The target was a cystatin-like protein from Polypteridae.

Target sequence: MAYIWPKVGLLLLSGLLSVYCQNPGSPQPVPVNGTDVVNASEFAVQEFNDKYNKDDYIVLQMEILNATQQVVSGLMYYLEVAIQCTYCKKREPINSACTSCNGQKVCHFQVWEQAWLDSIELVKADCPSDWS

Starting nanobody, numbered sequentially along the chain: QVQLVESGGGSVQAGGSLRLSCAASGYAYRYRPMAWFRQAPGKGDERVAVIYPRDGDTNYADSVKGRFTISQDNAKNTVYLQMNSLKPEDTALYYCASISYYNIDPSHYNWGQGTQVTVSS

Predicted starting complex, target first:
């Protein structure tokens, strides 16, 4: 049965085919529930609160609505994330339950990760000014 | 799947020290905060300490401030709780969680099973 040989040959070539058959500079849709996407989104919301959000109250991630990934010098994640307003202040005591308010909005985050450098950066945060 | 296993609990006299460990197995979320909780007999859960892995920031419950220290060893995927100057009221089941810093729905947390700490007079 000769079909066994083609399977072995395909395994040896699969690494080369995946490198050359993809367009590494093109954005690719990725599952929103993937661990790497969840990590990037949680980082983005953390950085948004720390550096972009000038309010005394933090925002919470509600849902990752869309994710794409682009091979650059590392990985660029393009994330569409629903966030929710809260009444919880930055540095609030950890014994307090964080109370949400009724405001939600969708932000677009760009996260650049260079795993070999242990480096991650929120390079863009585009959020509407108004809550819906 | 992430599994969290606590260790280091036991019995100690008041004024003593214990170090708890929380080892993560499987994939651990690199940017998700880790927390220690405790449940004393007849009381609700108390979030005791939180560590934020990116910048190493920590937060503590007022009841343990200055006595407890949370730390992490990312190479071992392990979070520690150093408990000094222990008091009888620190007696509780201590358990760790991988929590979302910006998602307060507990259904998104990963929980450990807990380790008992008992502090006698």
């Amino acid at each position: 049965m000769a079909y066994i040989w083609p399977k072995v040959g395909l395994l040896l070539l699969s690494g080369l085919l995946s490198v050359y058959c993809q367009n590494p500079g093109s954005p690719q849709p990725v599952p929103v529930n993937g661990t790497d996407v969840v990590n990037a989104s949680e980082f983005a919301v953390q950085e948004f609160n720390d550096k972009y959000n000038k309010d005394d109250y933090i925002v919470l991630q509600m849902e990752i609505l869309n994710a794409t990934q682009q091979v650059v010098s590392g990985l660029m994640y393009y994330l569409e994330v629903a966030i929710q307003c809260t009444y919880c202040k930055k540095r609030e005591p950890i014994n307090s339950a964080c109370t949400s308010c009724n405001g939600q909005k969708v932000c677009h985050f760009q996260v650049w990760e260079q795993a070999w450098l242990d480096s991650i950066e929120l390079v863009k945060a585009d959020c509407p000014s108004d809550w819906s | 799947q992430v599994q969290l296993v606590e260790s280091g609990g036991g019995s100690v006299q008041a004024g003593g020290s214990l170090r708890l460990s929380c080892a993560a197995s499987g994939y651990a979320y690199r940017y998700r905060p880790m927390a220690w909780f405790r449940q004393a007999p007849g009381k609700g859960d108390e979030r005791v300490a939180v560590i934020y892995p990116r910048d190493g920031d920590t937060n503590y419950a007022d009841s343990v401030k200055g006595r407890f220290t949370i730390s992490q060893d990312n190479a071992k995927n392990t979070v520690y709780l150093q408990m000094n100057s222990l008091k009888p009221e620190d007696t509780a089941l201590y358990y760790c969680a991988s929590i979302s810093y910006y998602n307060i729905d507990p259904s998104h947390y990963n929980w450990g099973q807990g380790t008992q700490v008992t502090v006698s007079s």

All structures and binding outcomes here were computed, and none was measured.

The first mutant carried leucine in place of Tyr27, asparagine in place of Arg32, leucine in place of Arg54 and phenylalanine in place of Tyr102. It was predicted to be an inferior binder to the starting design, which remained the baseline. In CDR1, Tyr27 had hydrogen-bonded to target Asn39 and Arg32 had formed a salt bridge with target Glu42. Arg54 in CDR2 had rested on the target's Phe43 and Ile120, and Tyr102 in CDR3 on its Val45, Gln46 and Asn49. The mutant could not be placed reliably, and no single mutation could be blamed.

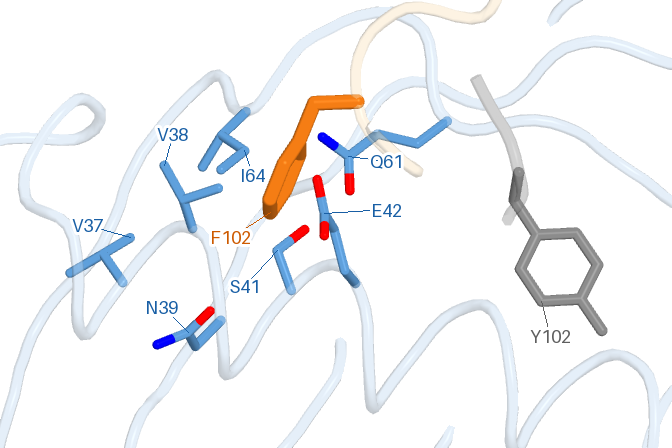
Phenylalanine in place of Tyr102, overlaid on the earlier pose near target Glu42 and Gln61, with the old side chain gray, the new one orange and target residues blue. Throughout, dashed lines are the polar contacts of just the one model drawn; a bond that most other predictions lack is treated as absent in the text.

Glutamate in place of Tyr31, in CDR1, likely made the binder looser. The tyrosine had lain against the target's Asn39, Phe43 and Ile120 and hydrogen-bonded to its Glu113. No dependable pose emerged for the glutamate, which presumably suited neither the hydrophobic patch nor its acidic neighbour.

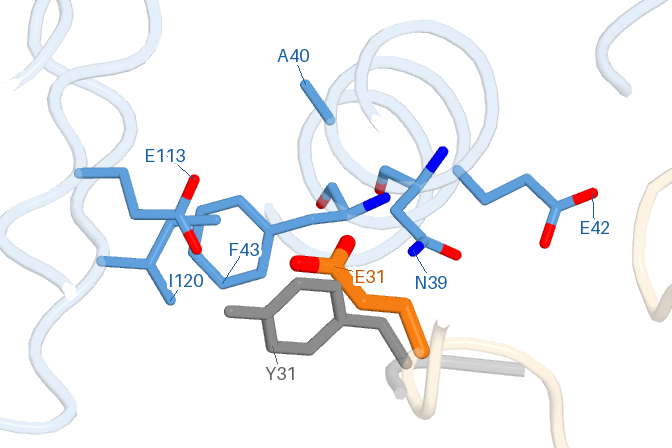
Glutamate in place of Tyr31, overlaid on the earlier pose near target Phe43, Glu113 and Ile120.

With glutamate in place of Asp55, in CDR2, the binder was expected to bind less avidly than the baseline. The aspartate had made no persistent contact with the target, and the mutant's pose was uncertain, so the contacts offered no explanation.

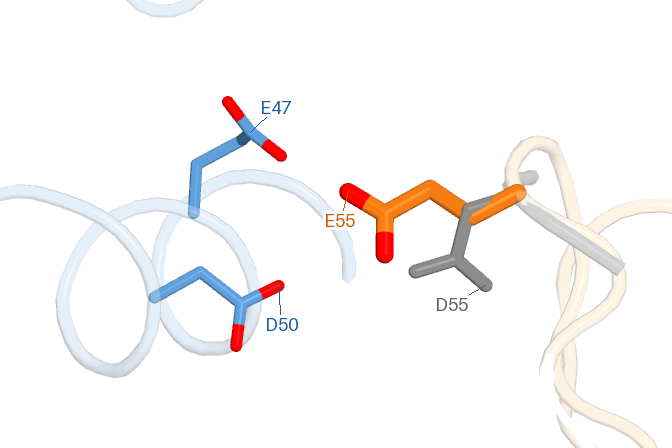
Glutamate in place of Asp55, overlaid on the earlier pose near target Glu47 and Asp50.

With aspartate in place of Pro33, in CDR1, predicted binding was better, and this became the baseline. The proline had had no stable partner, and the aspartate only grazed target Gln46, but the binder shifted. Its Tyr27 settled against target Asn39 and its Asp57 paired with target Arg91, while its Arg54 lost a hydrogen bond to the backbone of target Ile120 and came against Asp50. The benefit seemed to come from this repositioning.

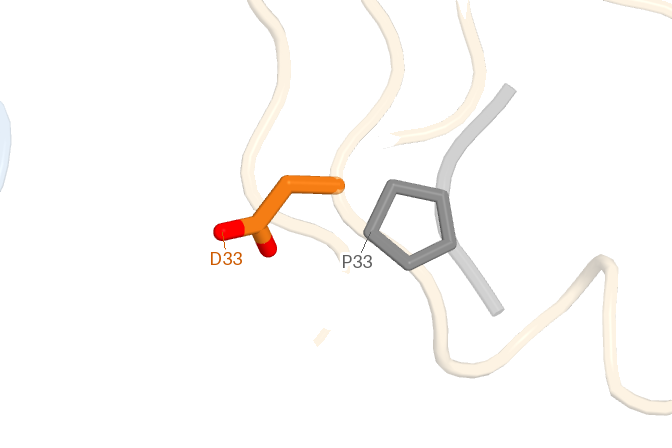
Aspartate in place of Pro33, with no target residue near enough to be drawn.

Methionine in place of Tyr31 gave an inferior binder in the prediction. In the new baseline, the tyrosine covered the target's Phe43 and Ile120 and made a backbone hydrogen bond to its Gln46. Like glutamate, methionine left the pose unresolved, suggesting that the site wanted a flat aromatic ring and that hydrophobicity alone was insufficient.

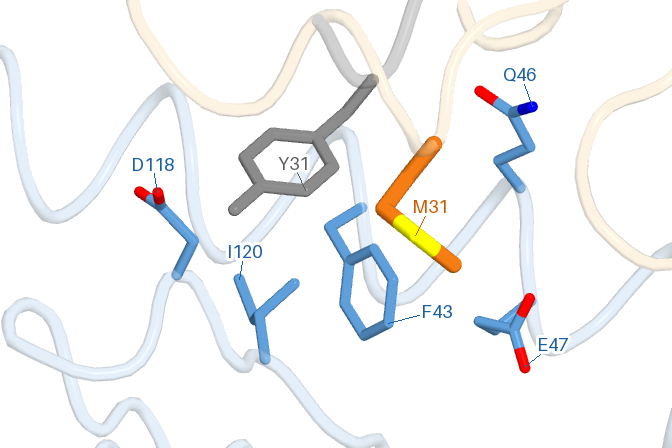
Methionine in place of Tyr31, near target Phe43, Gln46 and Ile120.

Arginine in place of Tyr27 likely made the binder neither tighter nor looser, and the tyrosine stayed. Contact with the target's Val38 and Asn39 gave way to a salt bridge with its Glu113, while binder Tyr102 lost a hydrogen bond to target Gln61. Gains and losses apparently cancelled.

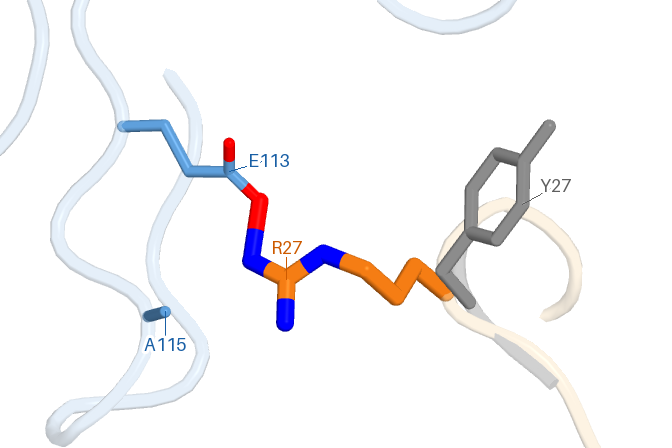
Arginine in place of Tyr27, near target Glu113 and Ala115, with the old binder overlaid on the new pose.

The binder with serine in place of Asn103, in CDR3, was expected to bind far more avidly, and became the baseline. Both side chains merely brushed target Leu60. Elsewhere, binder Tyr101 gained contact with target Ile58, and binder Arg54 lost a salt bridge to target Glu47 and its contact with Asp50. The smaller residue may have let the loop seat better, although the contacts hardly explained so large a gain.

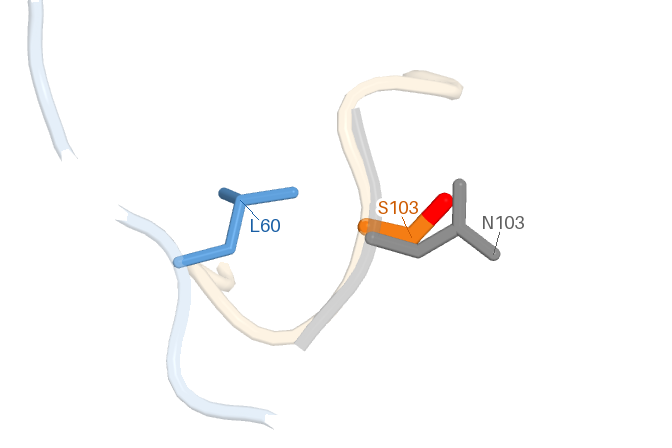
Serine in place of Asn103, beside target Leu60.

With lysine in place of Arg30 and threonine in place of Tyr102, modelled binding was better, and both mutations were carried forward. The lysine, in CDR1, kept the salt bridge to target Asp118 and also lay against that residue. The threonine retained contact with target Gln61 but gave up the tyrosine's contact and hydrogen bond with Glu42, and binder Tyr27 left target Thr35. Neither mutation could be credited alone, but a ring at 102 was evidently dispensable.

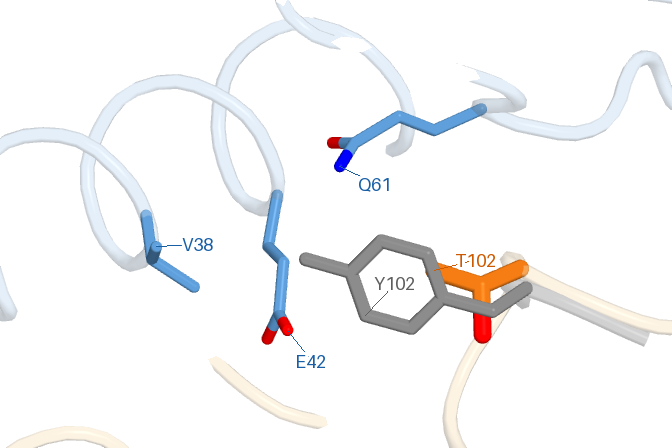
Threonine in place of Tyr102, near target Val38, Glu42 and Gln61.

With glutamate in place of Tyr52, in CDR2, the binder was predicted to be far inferior. The tyrosine had leaned on target Arg91, whereas the glutamate sat near the target's acidic Glu47 and Asp50 with no positive partner. Binder Arg54 lost its hold on target Gln46, and binder Arg47 left target Pro93. New bonds from binder Asp33 to target Gln46 and from binder Asp55 to target Lys51 did not make up for this. Uncompensated repulsion was a plausible cause.

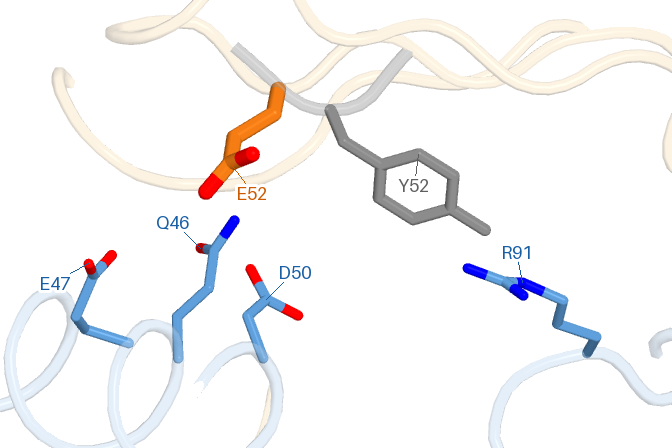
Glutamate in place of Tyr52, near target Glu47, Asp50 and Arg91.

The next mutant combined arginine in place of Lys30, glutamate in place of Tyr52, glycine in place of Arg54 and serine in place of His108. Together they likely made the binder tighter, and all were kept. Arg30 still paired with target Asp118, and position 108 in CDR3 had no lasting contact before or after. Arg54 had engaged the target's Phe43, Gln46 and Asp50 but sat near its like-charged Arg91; the glycine only skimmed Phe43 and Ile120.

The pose shifted, and the binder's Asp55 and Asp57 lost their salt bridges to target Arg91. Binder Glu52 was still near target Glu47 and Asp50, but now formed a salt bridge with target Lys51. Removing the bulky arginine may have allowed this, which would explain why the same glutamate fared differently, though no mutant isolated that effect.

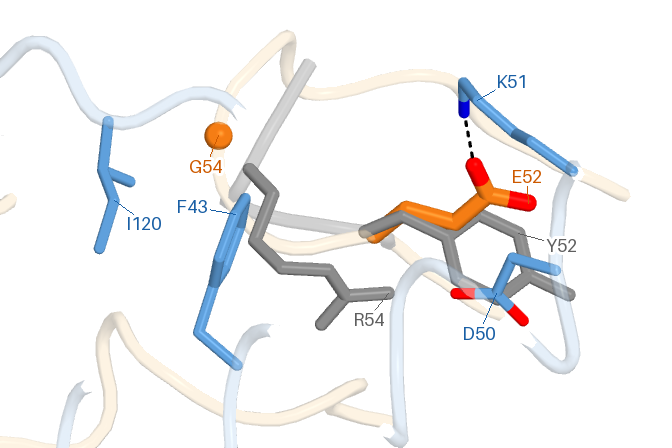
Glycine in place of Arg54 and glutamate in place of Tyr52, near target Phe43, Asp50, Lys51 and Ile120, with the old binder overlaid on the new pose.

With histidine in place of Ile104 and threonine in place of Tyr109, both in CDR3, the binder was expected to bind far less avidly. The isoleucine had nestled against the target's Thr86, Cys88 and Thr99, and the tyrosine had covered its Ile94. Both mutations put more polar side chains into these packing sites, and no reliable pose was found.

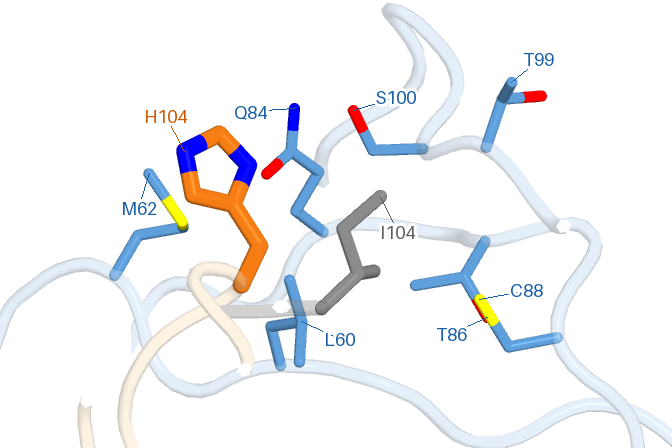
Histidine in place of Ile104, overlaid on the earlier pose near target Thr86, Cys88 and Thr99.

With histidine in place of Ile104 alone, predicted binding was also far worse. The histidine left the isoleucine's site and made only glancing contact with target Met62. In the binder's framework, Asp45 lost contact with target Ile94 and Asn74 gained a hydrogen bond to target Asp118. This mutation was enough for a large loss, probably because a polar ring fitted the site poorly, and the cost of threonine at 109 remained unknown.

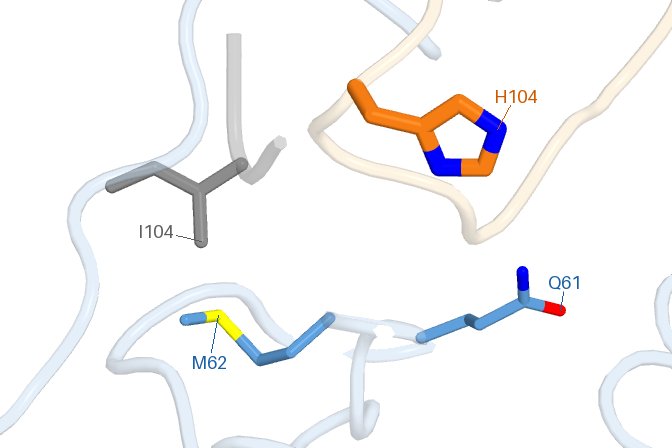
Histidine in place of Ile104, near target Gln61 and Met62, with the old binder overlaid on the new pose.

Phenylalanine in place of Thr102 gave an equivalent binder in the model, and the threonine stayed. The ring lay against the target's Glu42 and Gln61, where threonine had only lightly touched Leu60 and Gln61. Extra bulk against these polar residues apparently bought little.

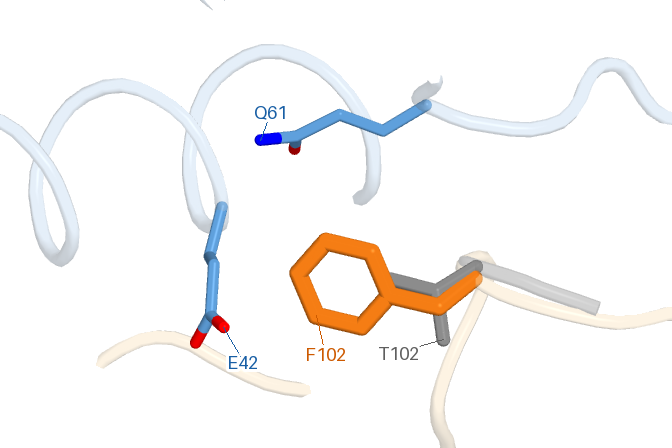
Phenylalanine in place of Thr102, beside target Glu42 and Gln61.

Leucine in place of Asp33, tyrosine in place of Glu52, tryptophan in place of Tyr101 and phenylalanine in place of Ser103 together likely made the binder far looser. Asp33 had made a backbone hydrogen bond to target Gln46, Glu52 had paired with target Lys51, and Ser103 had brushed target Leu60. Tyr101 had fitted against the target's Gln46, Asn49 and Ile58, with a main-chain hydrogen bond to Gln61. Every replacement was bulkier, so crowding was possible, but without a trustworthy pose the cause stayed open.

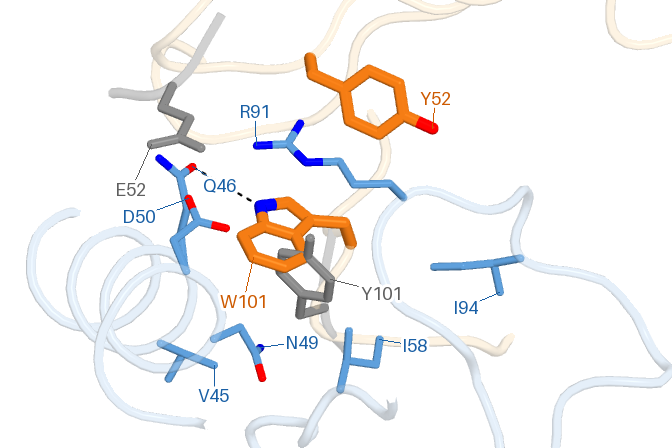
Tryptophan in place of Tyr101 and tyrosine in place of Glu52, near target Gln46, Asn49, Asp50 and Ile58.

The binder with leucine in place of Ser100, in CDR3, was expected to bind far less avidly. The serine had only just reached target Gln46, and the mutant had no well-defined pose. So slight a contact did not explain the loss, though there may have been little room for leucine.

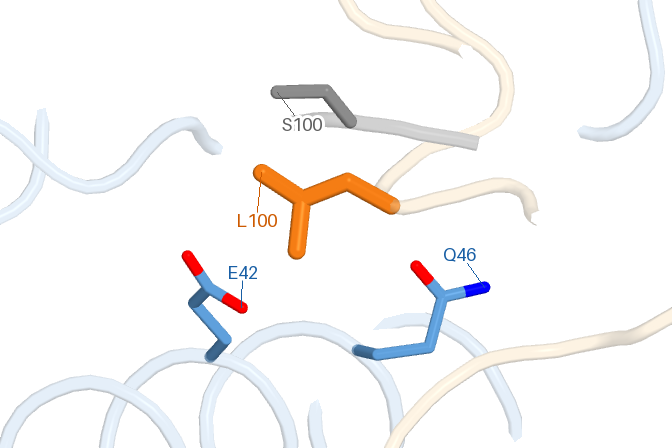
Leucine in place of Ser100, near target Glu42 and Gln46.

With isoleucine in place of Pro53, in CDR2, computed binding was far worse. Both residues rested on target Phe43, so the contacts gave no reason. Proline's rigid backbone may have held the loop in shape.

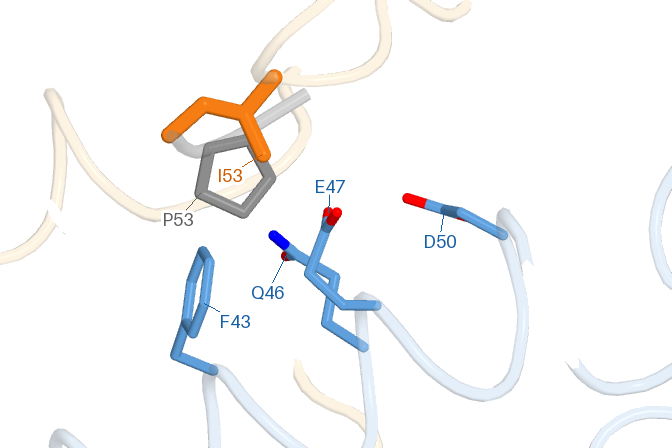
Isoleucine in place of Pro53, near target Phe43, Gln46, Glu47 and Asp50.

With histidine in place of Arg32 and proline in place of Ser100, the binder was predicted to be far inferior. The arginine had bridged to target Glu42 and lain along Gln46, which the serine also grazed, and the mutant could not be positioned with confidence. Histidine is shorter and mostly neutral, and proline constrains the backbone, so either could have been responsible.

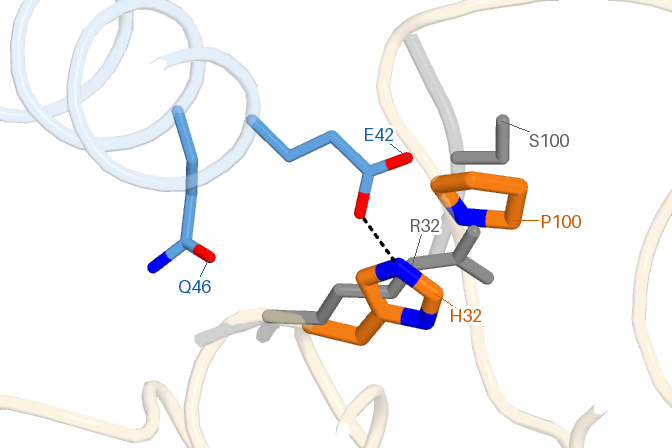
Histidine in place of Arg32 and proline in place of Ser100, near target Glu42 and Gln46.

The best design was therefore the baseline set by the tenth mutant, with a confidently modelled interface and far better predicted binding than the start. It differed from the start at Asp33, Glu52, Gly54, Thr102, Ser103 and Ser108.

Final sequence: QVQLVESGGGSVQAGGSLRLSCAASGYAYRYRDMAWFRQAPGKGDERVAVIEPGDGDTNYADSVKGRFTISQDNAKNTVYLQMNSLKPEDTALYYCASISYTSIDPSSYNWGQGTQVTVSS

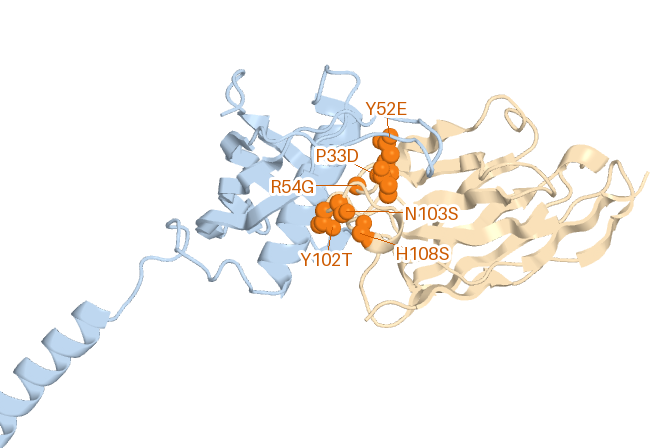
The whole final complex, with the target pale blue, the binder pale orange and side chains that differ from the start as orange spheres.

Overall, the predictions favored a binder gripping the target helix around Phe43 and Gln46. In CDR1, that meant an aromatic Tyr31 over target Phe43 and Ile120, a positive residue at 30 for target Asp118, and Arg32 for target Glu42, with aspartate preferred to proline at 33. In CDR2, they favored Pro53 against target Phe43 and acidic residues at 52, 55 and 57 reaching target Lys51, though Glu52 succeeded only in the combination that included Gly54. In CDR3, Tyr101 lay against target Gln46, Asn49 and Ile58, and the aliphatic Ile104 against target Thr86, Cys88 and Thr99. The binder's Pro106 and Tyr109 joined its framework Phe37, Asp45 and Trp111 around target Ile94.

Small serines were favored at binder positions 100 and 103, while 27 and 102 tolerated some variety. The predictions argued against giving up the ring at 31 or the proline at 53, enlarging Ser100, putting histidine at 104, or bringing an acid near target Glu47 and Asp50 without a positive partner.